Designing a helical minibinder against a GAF domain-containing protein

The site on this GAF domain-containing protein from Chloroflexota posed a problem of covering nonpolar side chains while accommodating the polar groups around them. It combined helices bearing leucines and a tryptophan with an N-terminal loop whose backbone offered hydrogen-bond partners. All structures and binding effects here are model predictions, not experimental findings.

Target sequence: MNPTELPPTVQKALGEEAAHDLVSWLDARLSSATPISAFTARQKANVFVLENISNLLLAATPELQEVGNRPVWHVPIDLTLPKKGRVGRIGTIAIDATYGEVHYDDKLVDEMTAVTERLMHEAITS

Starting binder sequence: MSREEIRAAKEFLRYLLEIFETLRRRISSEEYPDPEDRREDFEFLDETESKVKKILRKLDEEEEAQ

The two are predicted to dock like this:
Amino acid sequence: MNPTELPPTVQKALGEEAAHDLVSWLDARLSSATPISAFTARQKANVFVLENISNLLLAATPELQEVGNRPVWHVPIDLTLPKKGRVGRIGTIAIDATYGEVHYDDKLVDEMTAVTERLMHEAITS
Amino acid sequence: MSREEIRAAKEFLRYLLEIFETLRRRISSEEYPDPEDRREDFEFLDETESKVKKILRKLDEEEEAQ
């Protein structure tokens, strides 16, 4: 989600002058912002999976990529079991490197939850 | 305005408020060559945040009326 691209509804509610001033102000402040670090992205990913999926998931080393001319952290997520260690990779989480927003929807959370449950079952029964 | 348009606008505005909180922290901690510029940035944030919250309340009311 790009905060400088106002939805038509929001632009109408603010009015033309206020919408223009907001976009100009945001663009100036955000274009000079230092992207969040890999460490911060990894911490955000750990918080996200703990809150939404499982406390057995741990973020691995993020990779910075460019998506649509914007930097995006791709953070791999691994399942770790106390006695077995790292069991497998659940998926990746995308985090906007400029704004720090975790990109997700309910489908992503459901899919990652299903993969987590499958890998746990396989690790326990093997 | 459709229910989907109202929801999308509310979602955007909530995200924008999160961005404002991030910028508030940065403005507080960064060096400004002219401290008056910092004050102007805080004033802009305060005014705009107030407008955004008013719009959010209006959108909440419109959604409930549907």
């Amino acid at each position: 989600m790009n905060p400088t691209e106002l939805p038509p509804t929001v632009q109408k509610a603010l009015g033309e002058e206020a919408a223009h001033d907001l976009v100009s102000w945001l663009d100036a402040r955000l274009s000079s912002a230092t992207p969040i670090s890999a460490f911060t992205a990894r911490q955000k990913a750990n918080v996200f999976v703990l809150e939404n999926i499982s406390n057995l998931l741990l973020a691995a080393t993020p990779e910075l990529q460019e998506v649509g001319n914007r930097p995006v952290w791709h953070v791999p997520i691994d399942l770790t079991l106390p006695k077995k260690g790292r069991v497998g990779r659940i998926g990746t989480i995308a985090i906007d490197a400029t704004y720090g927003e975790v990109h997700y929807d309910d489908k992503l959370v459901d899919e990652m939850t299903a993969v987590t449950e499958r890998l746990m079952h396989e690790a326990i029964t093997s | 305005m459709s229910r989907e348009e109202i929801r999308a606008a509310k979602e955007f505005l909530r995200y924008l408020l999160e961005i404002f909180e991030t910028l508030r922290r940065r403005i507080s901690s960064e060096e400004y060559p002219d401290p008056e510029d910092r004050r102007e940035d805080f004033e802009f944030l305060d005014e705009t945040e107030s407008k955004v919250k008013k719009i959010l309340r209006k959108l909440d009311e419109e959604e409930e009326a549907q």

The binder's first helix ran from the target's N-terminal loop toward target Trp25, and its second lay along target Ala13 to Arg29. Each step changed the current lead, initially this starting binder.

Step 1. With Phe12Gly and Ile19Leu, engagement with the target likely faded sharply. Phe12 had covered target Met1, Pro3, Glu5, Leu6, Pro7 and Val10, whereas glycine only grazed Val10. Binder residue 19 moved from target Tyr99 to Leu26, and the binder shifted. Losing the ring was the probable cause, though it was not tested alone.

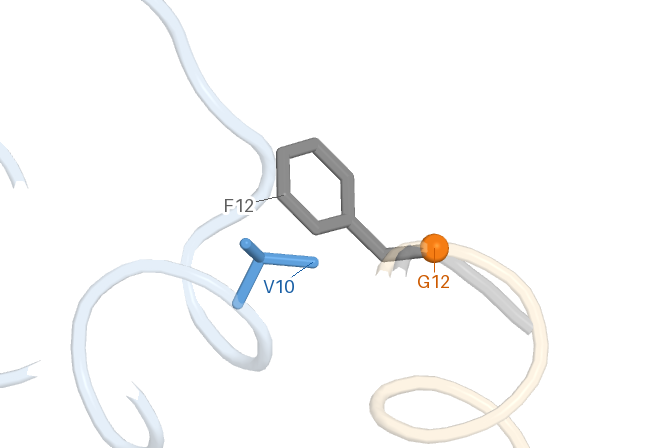
Phe12Gly near target Val10, with the old binder overlaid on the new pose; in close-ups the old side chain is gray, the new one orange and target residues blue. The close-ups each come from a single predicted structure, whose polar contacts are dashed; only those that persist from model to model count as bonds in the text.

Step 2. The Leu16Ala, Ile19Leu and Phe20Leu variant was predicted to associate far less readily than the current lead. Ile19 had rested on target Tyr99 and Phe20 on target Leu22, with Leu16 making only light contacts. No reliable complex emerged, perhaps because two smaller side chains left this nonpolar surface poorly filled.

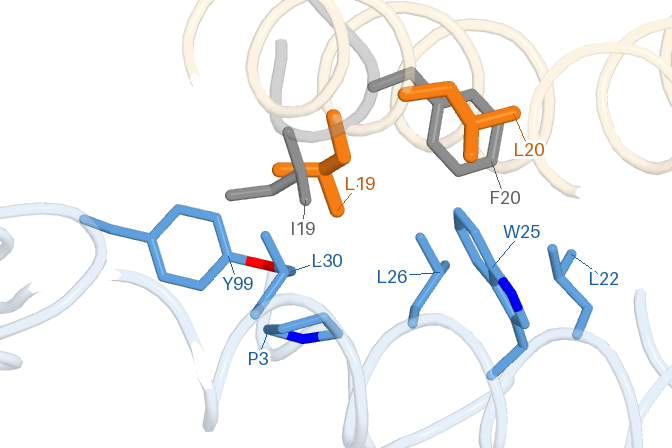
Ile19Leu and Phe20Leu with target Pro3, Leu22, Trp25, Leu26, Leu30 and Tyr99.

Step 3. For Phe44Ile, Leu45Phe and Thr48Trp, the predicted binding call was a loss. Phe44 had spanned target Asp21, Leu22 and Trp25, but isoleucine reached only Trp25, which Phe45 also touched. Trp48 spread widely, from target Ala18 to Trp25. However, binder Leu23 and Ile27 left Trp25 and binder Asp41 lost its hydrogen bond to it, suggesting that the new bulk disturbed the fit.

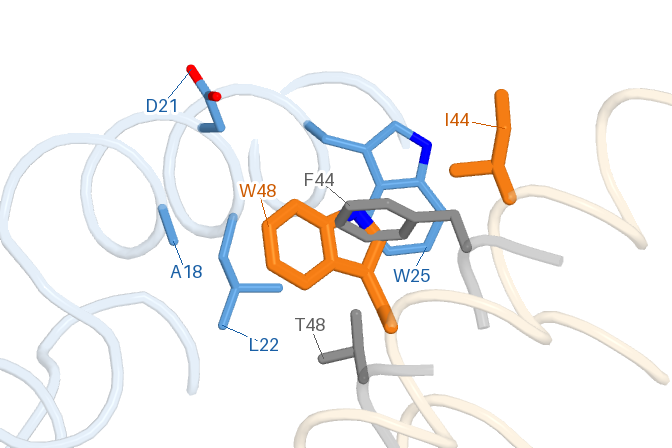
Thr48Trp and Phe44Ile with target Ala18, Asp21, Leu22 and Trp25.

Step 4. Met1Glu, Ala9Arg and Tyr15Met were expected to make binding much looser. Binder Met1 and Ala9 had lain against target Thr9, while Tyr15 had covered target Met1 and Pro3 and hydrogen-bonded to that methionine's backbone. The variant could not be placed confidently; arginine may have been too large for alanine's spot.

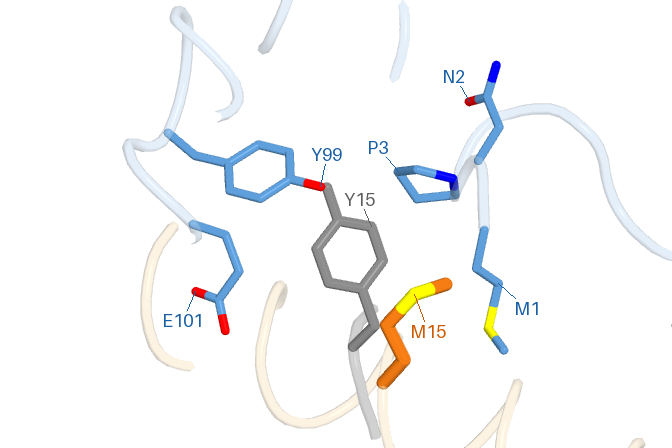
Tyr15Met with target Met1, Asn2, Pro3, Tyr99 and Glu101.

Step 5. With Glu5Gly, Glu11Ile and Leu23Glu, engagement likely fell steeply. Binder Glu5 had brushed target Thr9, Glu11 had touched target Met1, and Leu23 had sat against target Trp25. The model found no dependable arrangement. Burying a carboxylate costs it its water, which made Leu23Glu a plausible culprit.

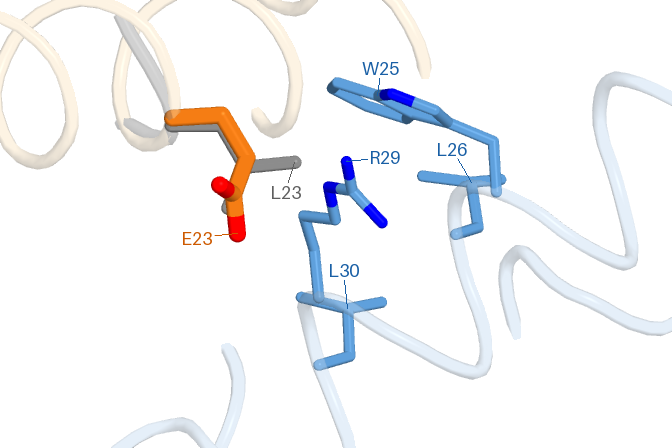
Leu23Glu overlaid on the earlier pose, with target Trp25, Leu26, Arg29 and Leu30.

Step 6. The Phe44Thr and Leu45Ile variant was modelled as associating much less readily. Both original residues had contacted target Trp25, and the variant's placement was uncertain. Threonine and isoleucine branch close to the backbone, so they probably supplied less reach and suited the helix less well.

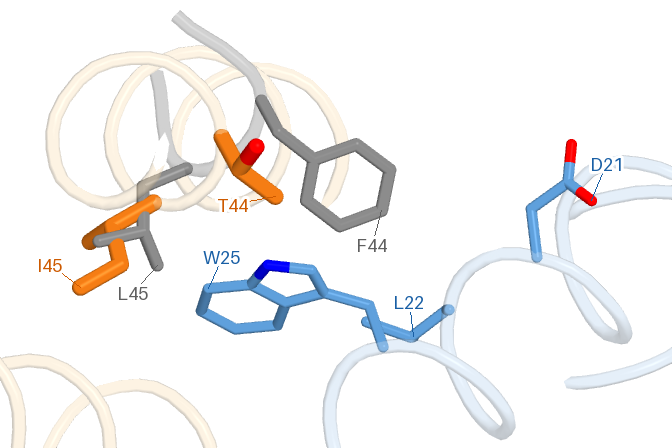
Phe44Thr and Leu45Ile with target Asp21, Leu22 and Trp25.

Step 7. For Phe12Tyr, Tyr15Phe and Glu18Gln, the predicted call was a gain. Tyr12 kept most of the ring's contacts and added a hydrogen bond to the target's Pro3 backbone. Phe15 gave up the bond to target Met1 but extended its packing to target Tyr99 and Glu101. Gln18 grazed that same loop, where losing a negative charge may have helped. Credit could not be divided, and all three changes entered the current lead.

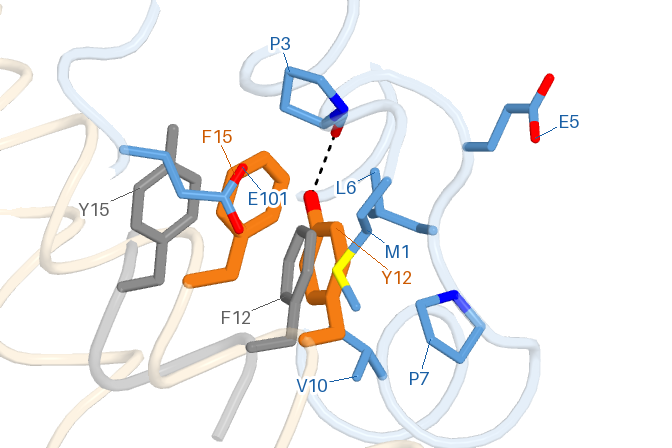
Phe12Tyr and Tyr15Phe with target Met1, Pro3, Glu5, Leu6, Pro7, Val10 and Glu101.

Step 8. Ala9Gly and Ile19Val were predicted to tighten binding. Both lightened their own contacts, Gly9 with target Thr9 and Val19 with target Pro3 and Tyr99. Meanwhile, binder Glu5 gained packing and a backbone hydrogen bond with target Thr9. The smaller residues may have let the helix settle closer, and both were carried forward.

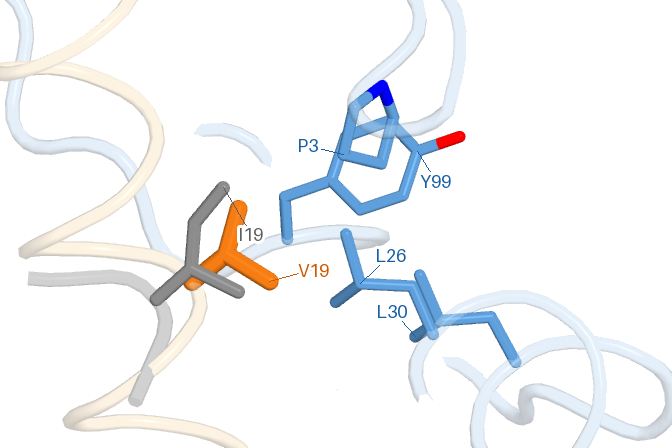
Ile19Val with target Pro3, Leu26, Leu30 and Tyr99.

Step 9. With Arg25Ala, Thr48Gln and Gln66Leu, engagement likely faded. Gln48 met target Leu22 more fully than threonine had, but binder Phe44 lost target Asp21 and Leu22, so glutamine may have displaced a more useful neighbour. Ala25 gave up a glancing contact with target Thr40, and binder residue 66 made no lasting contact either way.

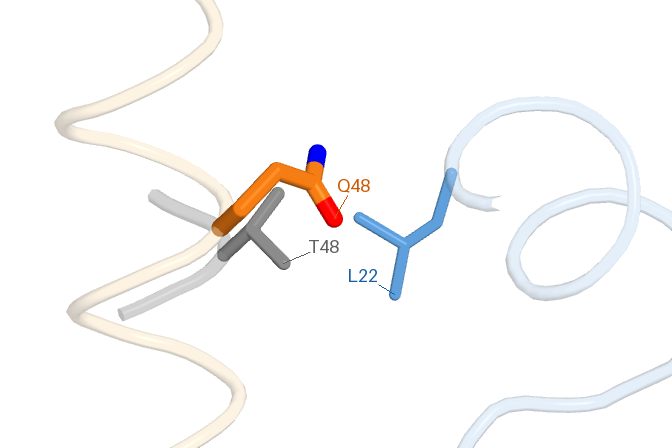
Thr48Gln beside target Leu22.

Step 10. The Leu13Tyr and Phe15Tyr variant was predicted to associate far less readily. Tyr13 touched target Val10, as leucine had. Tyr15 recovered the bond to target Met1 but lost target Tyr99, and binder Met1 and Glu5 both left target Thr9. The regained bond apparently could not offset poorer seating of the helix.

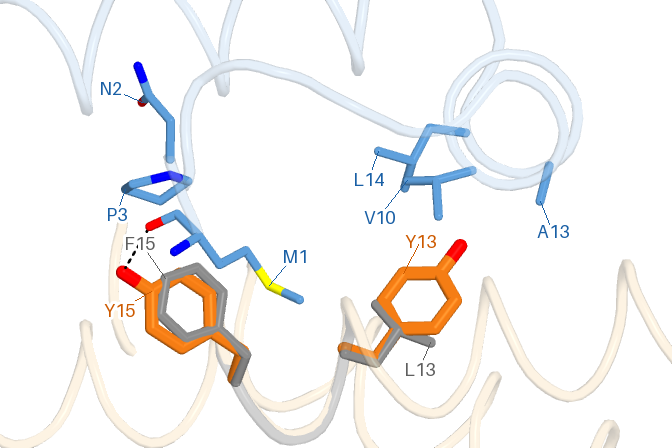
Phe15Tyr and Leu13Tyr with target Met1, Asn2, Pro3, Val10, Ala13 and Leu14, the old binder overlaid on the new pose.

Step 11. For Glu11Ala, Arg25Ala and Gln66Leu, the computed call was a loss. Alanine scarcely reached target Met1, which Glu11 had lain against, suggesting that glutamate's length was useful. The other two changes behaved as in step 9 and could also have contributed.

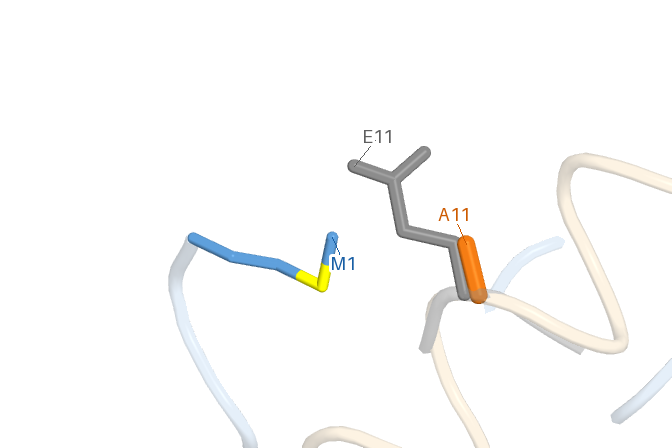
Glu11Ala beside target Met1.

Step 12. Leu13Phe and Phe20Tyr were expected to loosen binding greatly. Phe13 added target Ala13 and Leu14 to its Val10 contact, while Tyr20 only skimmed target Leu22, where phenylalanine had been well seated. The hydroxyl may have been unwelcome among leucines, or a ring at binder position 13 too bulky, as step 10 also hinted.

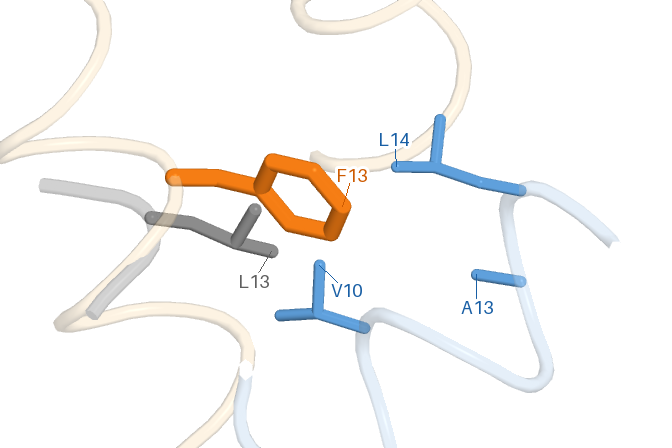
Leu13Phe with target Val10, Ala13 and Leu14.

Step 13. With Phe15Gln, Glu21Lys and Arg25Tyr, engagement likely weakened. Gln15 touched target Met1 and Glu101 but lost the ring's contacts with target Pro3 and Tyr99. Lys21 reversed a charge and removed the salt bridge to target Lys44, and Tyr25 found no stable partner. New hydrogen bonds from binder Thr22 and Arg26 apparently did not compensate.

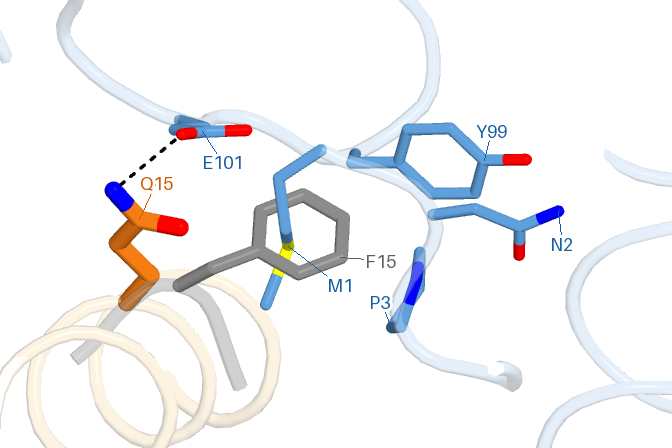
Phe15Gln with target Met1, Asn2, Pro3, Tyr99 and Glu101.

Step 14. The Tyr12Lys, Glu21Tyr and Arg25Asn variant was modelled as associating much less readily. Lys12 hydrogen-bonded to the target backbone at Asn2 and Glu5 but no longer covered target Pro3 or Leu6. Tyr21 replaced the salt bridge to target Lys44 with packing, while Asn25 still brushed target Thr40. Either the lost ring or the lost charge pair could explain the drop.

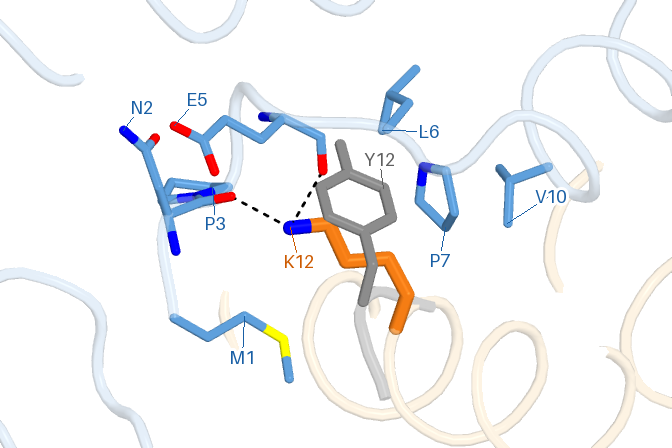
Tyr12Lys with target Met1, Asn2, Pro3, Glu5, Leu6, Pro7 and Val10.

Step 15. For Leu23Ile and Ile55Met, the predicted call was a loss. Ile23 still met target Trp25 and Leu30, and Met55 still met target Ala13 and Leu14, so their own contacts did not explain it. Elsewhere, binder Ile27 left target Trp25 and binder Glu5 lost its bond to target Thr9, perhaps through small shifts in shape.

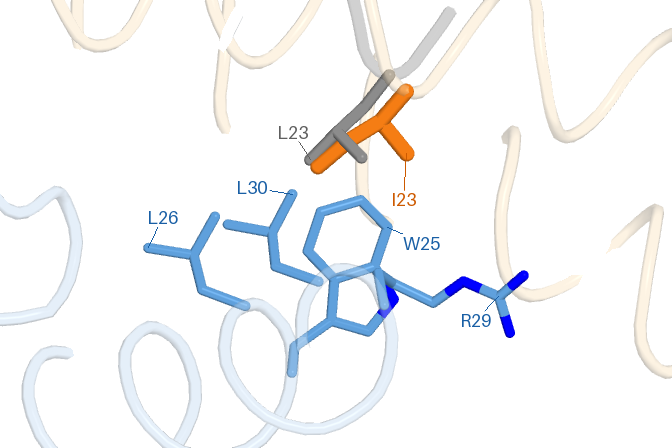
Leu23Ile with target Trp25, Leu26, Arg29 and Leu30.

Step 16. Glu5Met, Phe44Ile and Lys51Tyr were predicted to make binding far looser. They altered contacts with target Thr9, Trp25 and Leu14, respectively, and no trustworthy complex resulted. Every replacement of binder Phe44 had now accompanied a decline, though always alongside other changes.

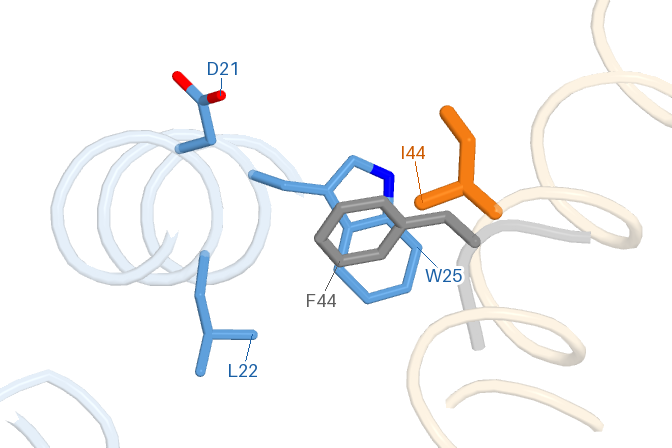
Phe44Ile with target Asp21, Leu22 and Trp25.

The best design was the lead from step 8, carrying Ala9Gly, Phe12Tyr, Tyr15Phe, Glu18Gln and Ile19Val. It was predicted to bind far better than the starting binder, with a confidently modelled interface.

Final binder sequence: MSREEIRAGKEYLRFLLQVFETLRRRISSEEYPDPEDRREDFEFLDETESKVKKILRKLDEEEEAQ

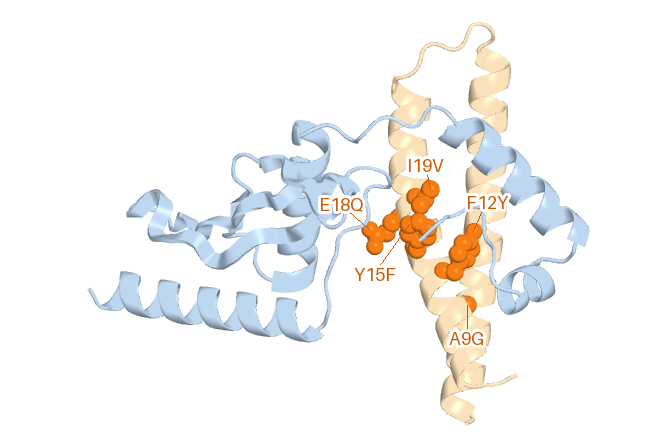
The whole final complex, with the target pale blue, the binder pale orange and side chains that differ from the start as orange spheres.

The predictions favored aromatic cover at both ends of the site. Binder Tyr12 covered the target's N-terminal loop and bonded to its backbone, with Phe15 bridging to target Tyr99. Binder Phe44, Leu23, Ile27 and Leu45 surrounded target Trp25, while Phe20 met target Leu22. They also favored small residues at binder positions 9 and 19 and aliphatic ones at 13 and 55. The supporting polar contacts ran from binder Glu5 to target Thr9, Glu21 to target Lys44, and Asp41 to target Trp25 and Arg29.

Because changes came in groups, each positional preference remains an inference. On that basis, the predictions argued against removing rings at binder positions 12, 15, 20 or 44, enlarging 13 or 48, putting a charge at 23, or giving up the acid at 21.